Scientist: The target is peptidase M15 from Prevotella: MAKNTNEKTYLTPHFTLEEMTRTDEKLGYVDNLRQTQPDEQVTENLTRVCQWLEMLRQRWNEQYGEGNDPVIINSAFRCKELNRLVGGCTTSNHLTGCAADLRVMGKEQLLRYVVLLLDISDEMHQDFDELLMERNTRGYWLHFAVRPKNNRRKISLLNVI

The starting minibinder is: MRRRKRRKRIRRRLIHELARELIRYVRASFNGEDEEERERAYRRFRRKLREYVVEMLLSADDEEDEEEFDEEFEVLHNMLQEAMESEDEQ

In silico complex, binder last:
């Protein structure tokens, strides 16, 4: 059955399944299907992440942005082969669709995103699992994770190699 | 010029305070036995983070400020990393 190569599935108004499963890594045929067509549980988890990101997007634009500034996703869902290729741990929240790595324009946006997500968590009375300021030699990004349950509210700053 | 130097000193004090509050929160979270302490640490961390962000917003946005901010963020990183290594020792 042929598929539309430009088909987009909106998980929430501003976030698509395509962008939450995108990778620059080359995968074999089977793993590419696992990556681009995750199961229903992963899709449900990604939708939960995107709901938080919609609130982040809205608050960013209310306080700092110009009304339509995007929240840019560097990486979100990773199938097992992809996670292994990029050196992710075997317990990564990316493996279940519970995490997204957010691009930030400088450390200022990094810290502002942290404040906004903490405000969201407090106002919703809901815990996230991880809010990690991660970096390598090229720069910083914000790792955000929320699970269906057992959320830990882990906050830290980490080097990723 | 005097105003810029004063803001730099304030930011540097605040980044050290922010680092200490984050370390306190991480330690309370790792320990896991005192929910009240964890919540107090969280609230102190939240307050200090907002104070630092406000001072960052009041600063001039030029190359000198970006280098100073990078140095301040390195302080935060190094303090947290060093504190976490100490916690792993028994």
């Amino acid at each position: 059955m042929a598929k539309n190569t430009n088909e987009k599935t909106y998980l929430t108004p501003h976030f698509t399944l395509e962008e939450m499963t995108r990778t620059d890594e080359k995968l074999g045929y089977v793993d590419n299907l696992r990556q681009t067509q995750p199961d229903e549980q992963v899709t449900e988890n990604l939708t939960r992440v995107c709901q938080w990101l919609e609130m982040l997007r809205q608050r960013w634009n209310e306080q700092y942005g110009e009304g339509n500034d995007p929240v840019i996703i560097n990486s979100a869902f990773r199938c097992k082969e992809l996670n292994r290729l990029v050196g992710g741990c075997t317990t990564s929240n990316h493996l279940t669709g519970c995490a997204a790595d957010l691009r930030v324009m400088g450390k200022e946006q990094l810290l502002r995103y942290v404040v906004l997500l903490l405000d969201i968590s407090d106002e919703m009375h809901q815990d996230f699992d991880e809010l990690l300021m991660e970096r390598n030699t090229r720069g910083y990004w914000l790792h955000f994770a929320v699970r269906p349950k057992n959320n830990r509210r882990k906050i830290s700053l980490l080097n990723v190699i | 010029m005097r105003r810029r130097k004063r803001r730099k000193r304030i930011r540097r004090r605040l980044i050290h305070e922010l680092a200490r509050e984050l370390i306190r929160y991480v330690r309370a979270s790792f320990n896991g036995e005192d929910e009240e302490e964890r919540e107090r640490a969280y609230r102190r961390f939240r307050r200090k983070l907002r104070e630092y962000v406000v001072e960052m917003l009041l600063s001039a946005d030029d190359e000198e400020d970006e280098e100073e901010f990078d140095e301040e963020f390195e302080v935060l990183h190094n303090m947290l990393q060093e504190a976490m290594e100490s916690e792993d020792e028994q």

Colleague: Every structure and outcome here comes from computational prediction, not measurement.

Scientist: Characterise the binding outcome of the first round: R to I at position 50 and F to Y at position 73 of the binder.

Colleague: Predicted binding is severely impaired, so the starting design remains the parent, our best so far. Its R50 forms a salt bridge with target D119, and its F73 lies against target K107, L110, L111, M133, Y140 and L157. The variant cannot be placed reliably on the target, so there are no new contacts to show what goes wrong.

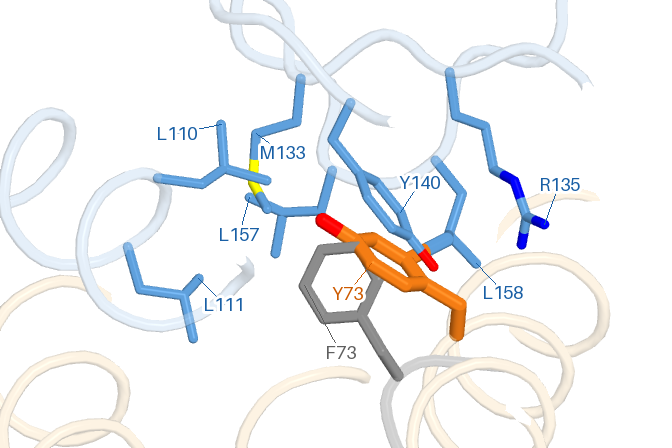
F to Y at position 73 near target L110, L111 and M133, with the old side chain gray, the new one orange and target residues blue. Dashes in these pictures mark polar contacts in a single prediction; the discussion ignores those that don't recur across predictions.

Scientist: Rate Y to I at position 25 with D to V at position 70 as positive, negative or null for affinity.

Colleague: Negative, by prediction, and neither is kept. Binder Y25 hydrogen-bonds to the backbone of target R153 and rests on I155, whereas isoleucine holds no lasting contact. Binder V70 touches target R135 but gives up the salt bridge to K107. Both remove a polar anchor, so either could be responsible.

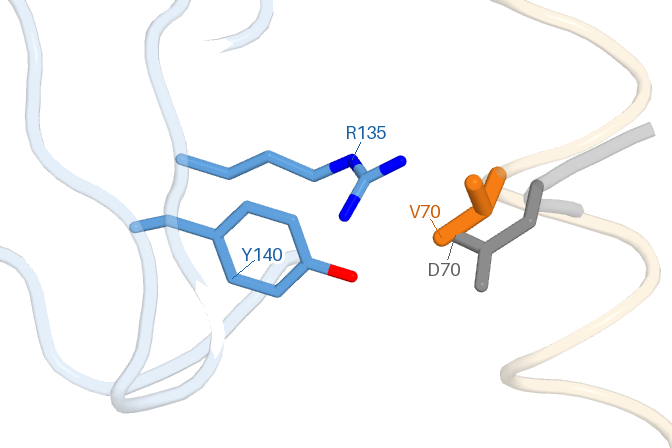
D to V at position 70 near target R135 and Y140, with the old binder overlaid on the new pose.

Scientist: Would ordering L to Y at position 49, L to R at 76 and L to M at 80 give me a better binder?

Colleague: No, a much worse one is predicted. In the parent, L49 meets target V115, L76 meets target L157, and L80 covers target S156 and L157. The variant has no dependable modelled position. Added bulk or charge might disrupt these largely hydrophobic contacts, but that is inference.

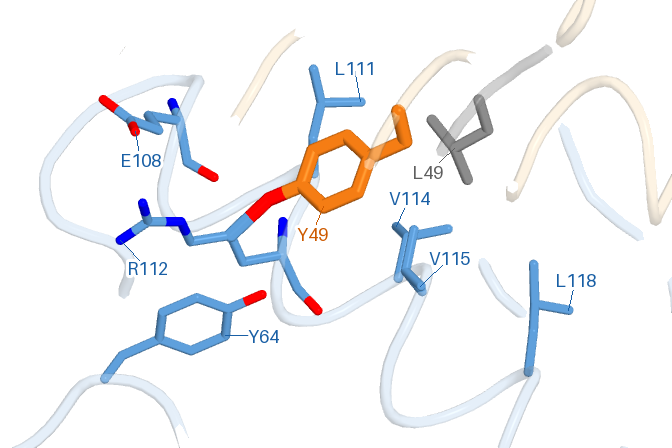
L to Y at position 49 near target L111, V114 and V115.

Scientist: Imagine the parent with R to E at position 38, Y to I at 52 and D to Y at 70. How would its affinity compare?

Colleague: Far lower in the model. Binder R38 hydrogen-bonds to the backbone of target R152, while E38 only grazes R153, despite their opposite charges. Binder I52 loses the tyrosine's contact with target L111, and Y70 trades a salt bridge for packing on target K107 and L158. The binder also shifts, taking its L22 and Y25 off target I155.

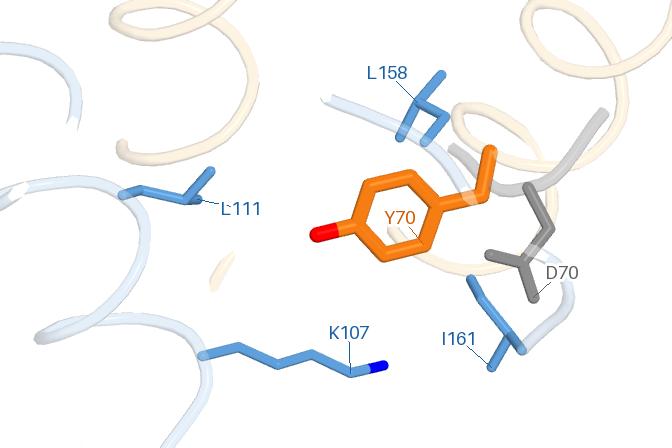
D to Y at position 70 near target K107 and L158, with the old binder overlaid on the new pose.

Scientist: What is the binding outcome of V to T at position 53, M to F at 56 and L to D at 80?

Colleague: Strongly impaired binding is predicted. Binder T53 makes firmer contact with target L111 than valine does, but F56 only brushes target E108 and L111, where flexible methionine fits snugly. Binder D80 hydrogen-bonds to target S156 and leaves L157. Lost hydrophobic packing may outweigh that new bond.

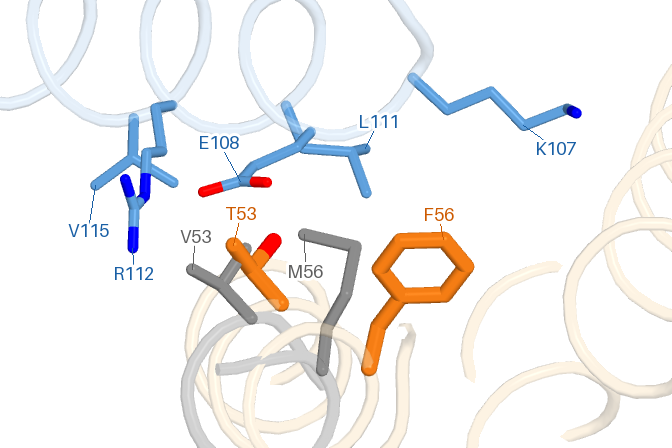
M to F at position 56 and V to T at 53 near target E108, L111 and V115.

Scientist: How do you rate L to I at position 22 with V to L at 53?

Colleague: Negative for predicted affinity, so the parent is still the starting design. The longer binder L53 settles against target R112 and V115, which valine scarcely reaches, but I22 nearly loses target I155. Isoleucine branches nearer the backbone than leucine, which may spoil that fit, though the pair hides each substitution's share.

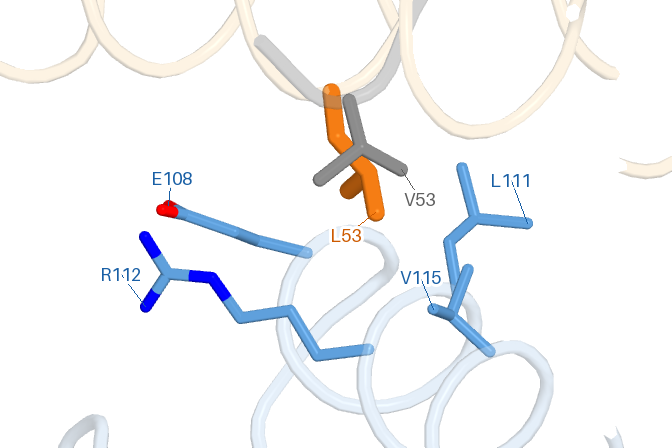
V to L at position 53 near target R112 and V115.

Scientist: Should I order E to F at position 39, L to F at 57 and L to F at 80 for a better binder?

Colleague: No, an equivalent binder is expected, and the parent stays. Binder F39 loses the salt bridge to target R153, F57 has only a weak hold on target R112, and F80 covers target S156 and L157 as leucine does. The lost contacts may be dispensable, or offset by a new hydrogen bond from binder Y42 to target R153.

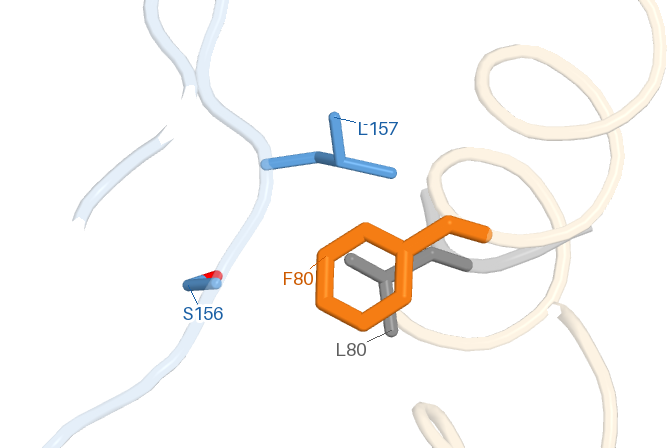
L to F at position 80 beside target S156 and L157.

Scientist: Suppose only F to Y at position 45 and L to I at 57 distinguish a variant from the parent. How does affinity compare?

Colleague: It is predicted to be much lower. Binder Y45 still meets target I155 and I57 still meets target R112, so their own contacts don't explain it. Nearby, binder Y42 loses its hydrogen bond and packing with target D122. The added hydroxyl at 45 might disturb that neighbourhood.

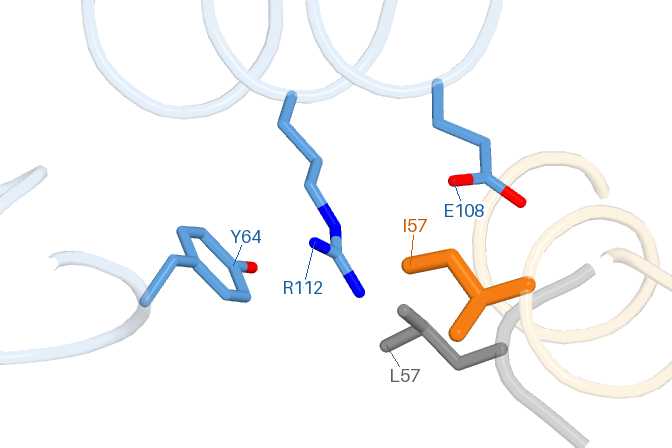
L to I at position 57 near target Y64, E108 and R112.

Scientist: Characterise the outcome of R to K at position 46 with L to Y at 80.

Colleague: Improved binding is predicted, and this becomes the parent. Binder K46 keeps arginine's salt bridges to target D119 and D122 and its packing on L118, losing a hydrogen bond to the L118 backbone but now lying against D119. Binder Y80 retains target S156 and L157. Elsewhere, binder L22, F45 and L49 gain target L157, L118 and L111 respectively, while some other packing is lost. The helices may seat better, but neither substitution can take sole credit.

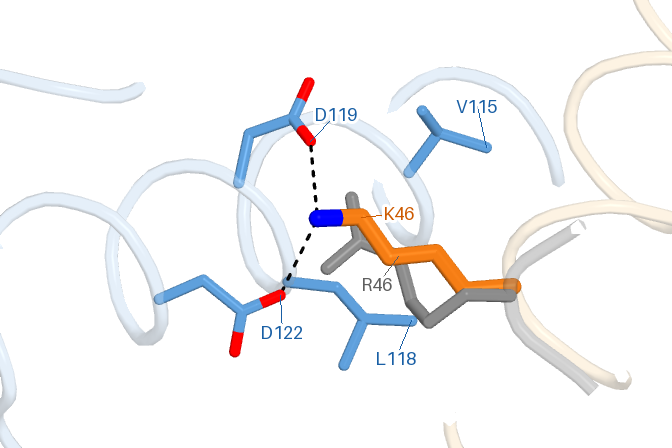
R to K at position 46 near target L118, D119 and D122.

Scientist: Is H to E at position 77 with Y to I at 80 positive, negative or null?

Colleague: Null, by prediction, so neither is adopted. Binder H77 hydrogen-bonds to target R135 and N159; glutamate instead forms a salt bridge with R135 and a hydrogen bond to Y140. However, binder E74 loses its own bridge to target R135, and I80 hardly reaches target L157. Gains and losses may cancel.

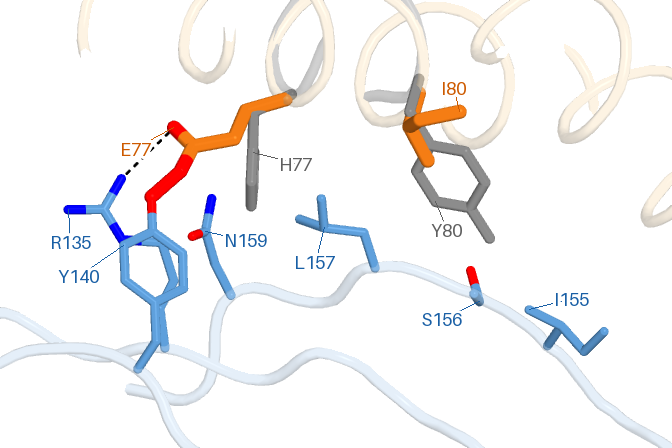
H to E at position 77 and Y to I at 80 near target R135, Y140 and L157.

Scientist: Would ordering L to Y at position 22, F to I at 45 and Y to T at 80 improve on the parent?

Colleague: No, the model predicts a worse binder. Its Y22 keeps target I155 and L157 and adds a hydrogen bond to the I155 backbone. But binder I45 loses target L118 and I155, T80 just skims target L157, and the pose moves. Replacing both rings with smaller side chains may leave this hydrophobic surface poorly covered.

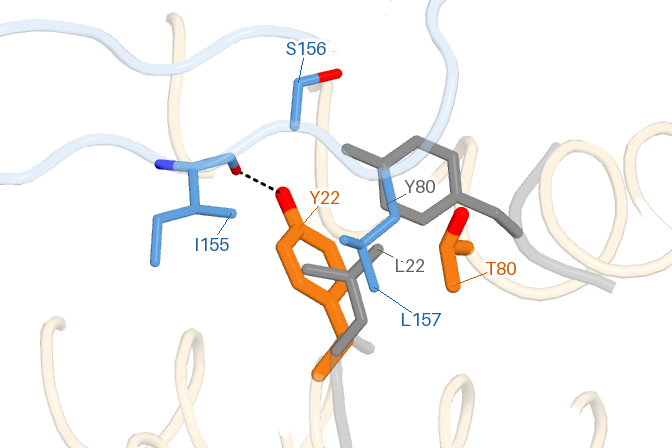
L to Y at position 22 and Y to T at 80 near target I155, S156 and L157.

Scientist: Picture the parent with N to R at position 31 and Y to F at 80. How would affinity compare?

Colleague: Predicted affinity is roughly unchanged, and the parent stands. Binder position 31 has no consistent contact either way, and F80 sits on target S156 and L157 just as tyrosine does. The hydroxyl therefore seems unnecessary.

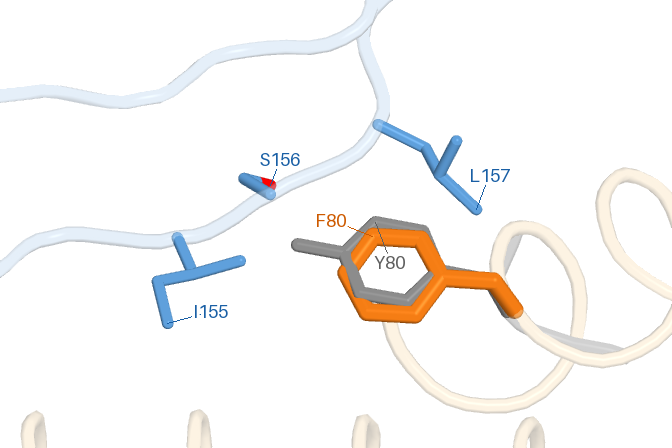
Y to F at position 80 near target I155, S156 and L157.

Scientist: What happens to binding with L to D at position 57, E to R at 66 and F to Y at 73?

Colleague: It is predicted to improve, and all three enter the parent. Binder L57 only grazes target R112, whereas aspartate forms a salt bridge with it and hydrogen-bonds to target Y64. Binder position 66, previously without a stable contact, now pairs with target E108. Binder Y73 keeps target K107 and L110, exchanging L111 and Y140 for L157. Matching charges plausibly help, though no substitution is isolated. Y73 also appears in the first round's large loss, so its effect may depend on what accompanies it.

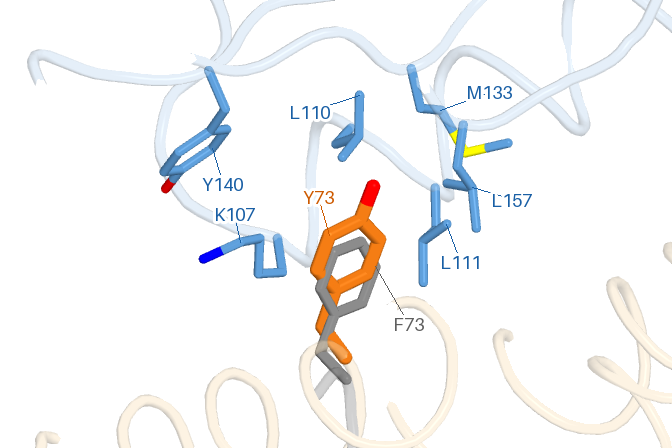
F to Y at position 73 near target K107, L110 and L157.

Scientist: Rate R to H at position 7 with H to F at 77.

Colleague: Null for predicted affinity, so neither is kept. Binder position 7 makes no lasting contact before or after. Binder F77 gives up histidine's hydrogen bond to target R135, but keeps the packing on R135 and L157 and extends it to L158 and N159. Broader packing may compensate for the bond.

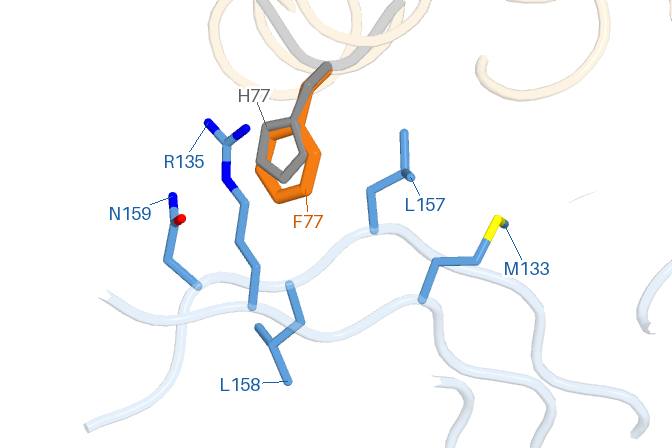
H to F at position 77 near target R135, L157 and L158.

Scientist: Would N to R at position 31 with H to F at 77 buy me a better binder?

Colleague: No, an equivalent one is predicted. Binder R31 doesn't engage the target, and F77 makes the same exchange. The bridge from binder R66 to target E108 disappears without evident cost, suggesting it is not essential.

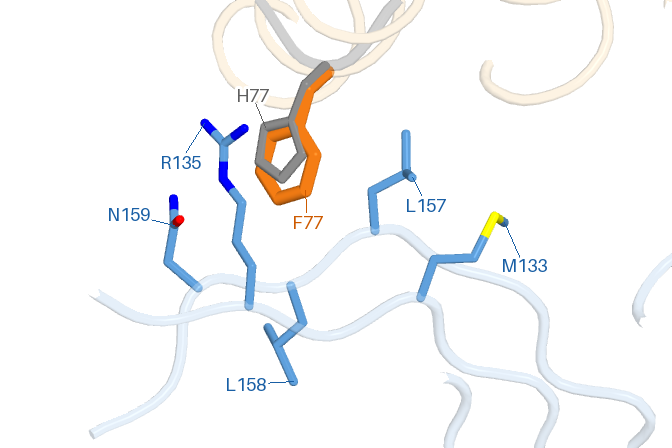
H to F at position 77 beside target R135, L157 and N159.

Scientist: Imagine L to I at position 18 with H to F at 77. How would affinity compare with the parent's?

Colleague: Comparable, in the model. Neither residue at binder position 18 holds on to the target, and F77 again spreads from target R135 to N159. Binder L22 loses target L157 and binder E35 loses its salt bridge to target R153, apparently tolerable losses.

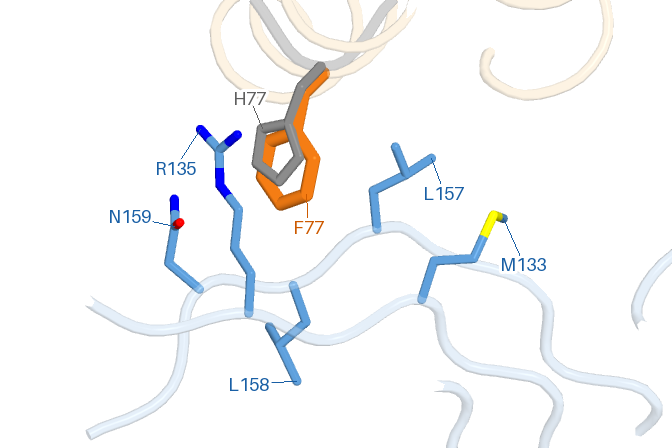
H to F at position 77 near target M133, R135 and L157.

Scientist: Characterise the outcome of R to T at position 50 with H to F at 77.

Colleague: Predicted binding is essentially unchanged. Binder F77 packs as before, while T50 gives up the salt bridge to target D119 and only brushes V115. That bridge seems expendable in this parent, perhaps because binder K46 also pairs with target D119. Its loss alone is thus a doubtful explanation for the first round.

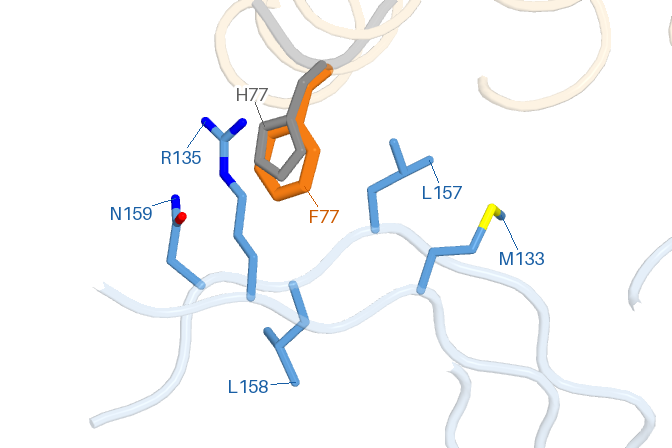
H to F at position 77 alongside target R135, L158 and N159.

Scientist: And how do you rate I to T at position 23 with H to F at 77?

Colleague: Null again, by prediction, and the parent is retained. Binder position 23 has no regular contact with either side chain, and F77 once more swaps the hydrogen bond to target R135 for wider packing.

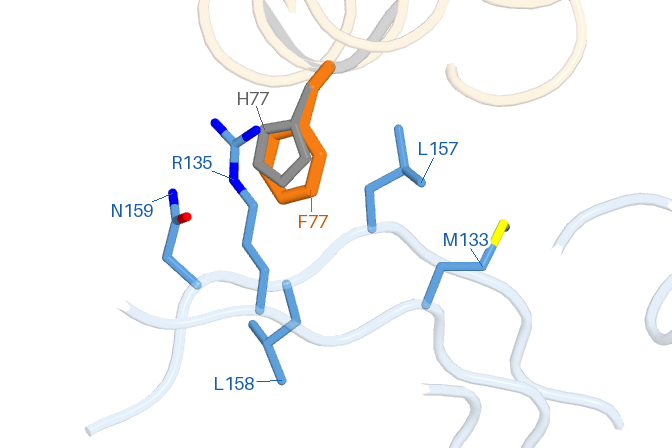
H to F at position 77 near target L157, L158 and N159.

Scientist: Which design comes out best overall?

Colleague: The current parent, with a confidently modelled interface and better predicted binding than the start. It carries R to K at position 46, L to D at 57, E to R at 66, F to Y at 73 and L to Y at 80: MRRRKRRKRIRRRLIHELARELIRYVRASFNGEDEEERERAYRRFKRKLREYVVEMDLSADDEEDREEFDEEYEVLHNMYQEAMESEDEQ

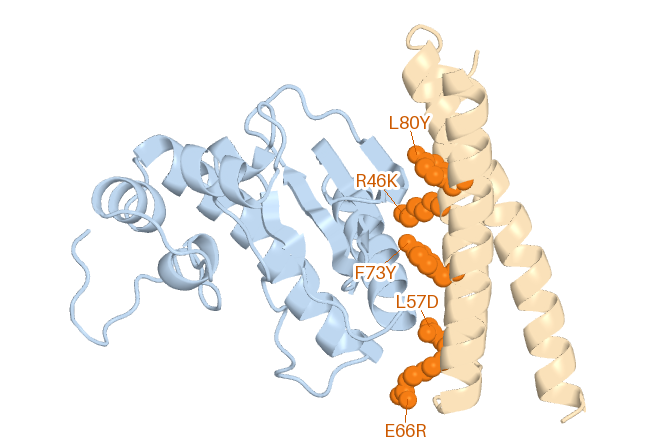
The final complex, with the target pale blue, the binder pale orange and side chains that differ from the start as orange spheres.

Scientist: What does this target want from a binder?

Colleague: The predictions favor hydrophobic cover over two surfaces. On the target's strand around I155 and L157, that comes from binder L22, Y25, F45, L76 and, in the best design, a ring at 80. On the target's helix, from L110 to L118, it comes from binder Y42, L49, Y52, V53 and Y73, with M56 alongside at target E108.

Around these, they favor complementary polar groups: binder K46 facing target D119 and D122, Y42 bonding to target D122, D57 facing target R112 and Y64, and D70 facing target K107. Binder Y25 and R38 bond to the backbone of the target's R152–R153 loop. Binder position 77 accepts histidine, glutamate or phenylalanine, and the salt bridges from 39, 50 and 66 look less critical.

The predictions disfavor variants that replace binder L22, F45 or D70, shrink Y25 or Y52, enlarge L49, put a ring at 56, or add charge at 76 or 80. These substitutions all come in combinations, so each warning is tentative.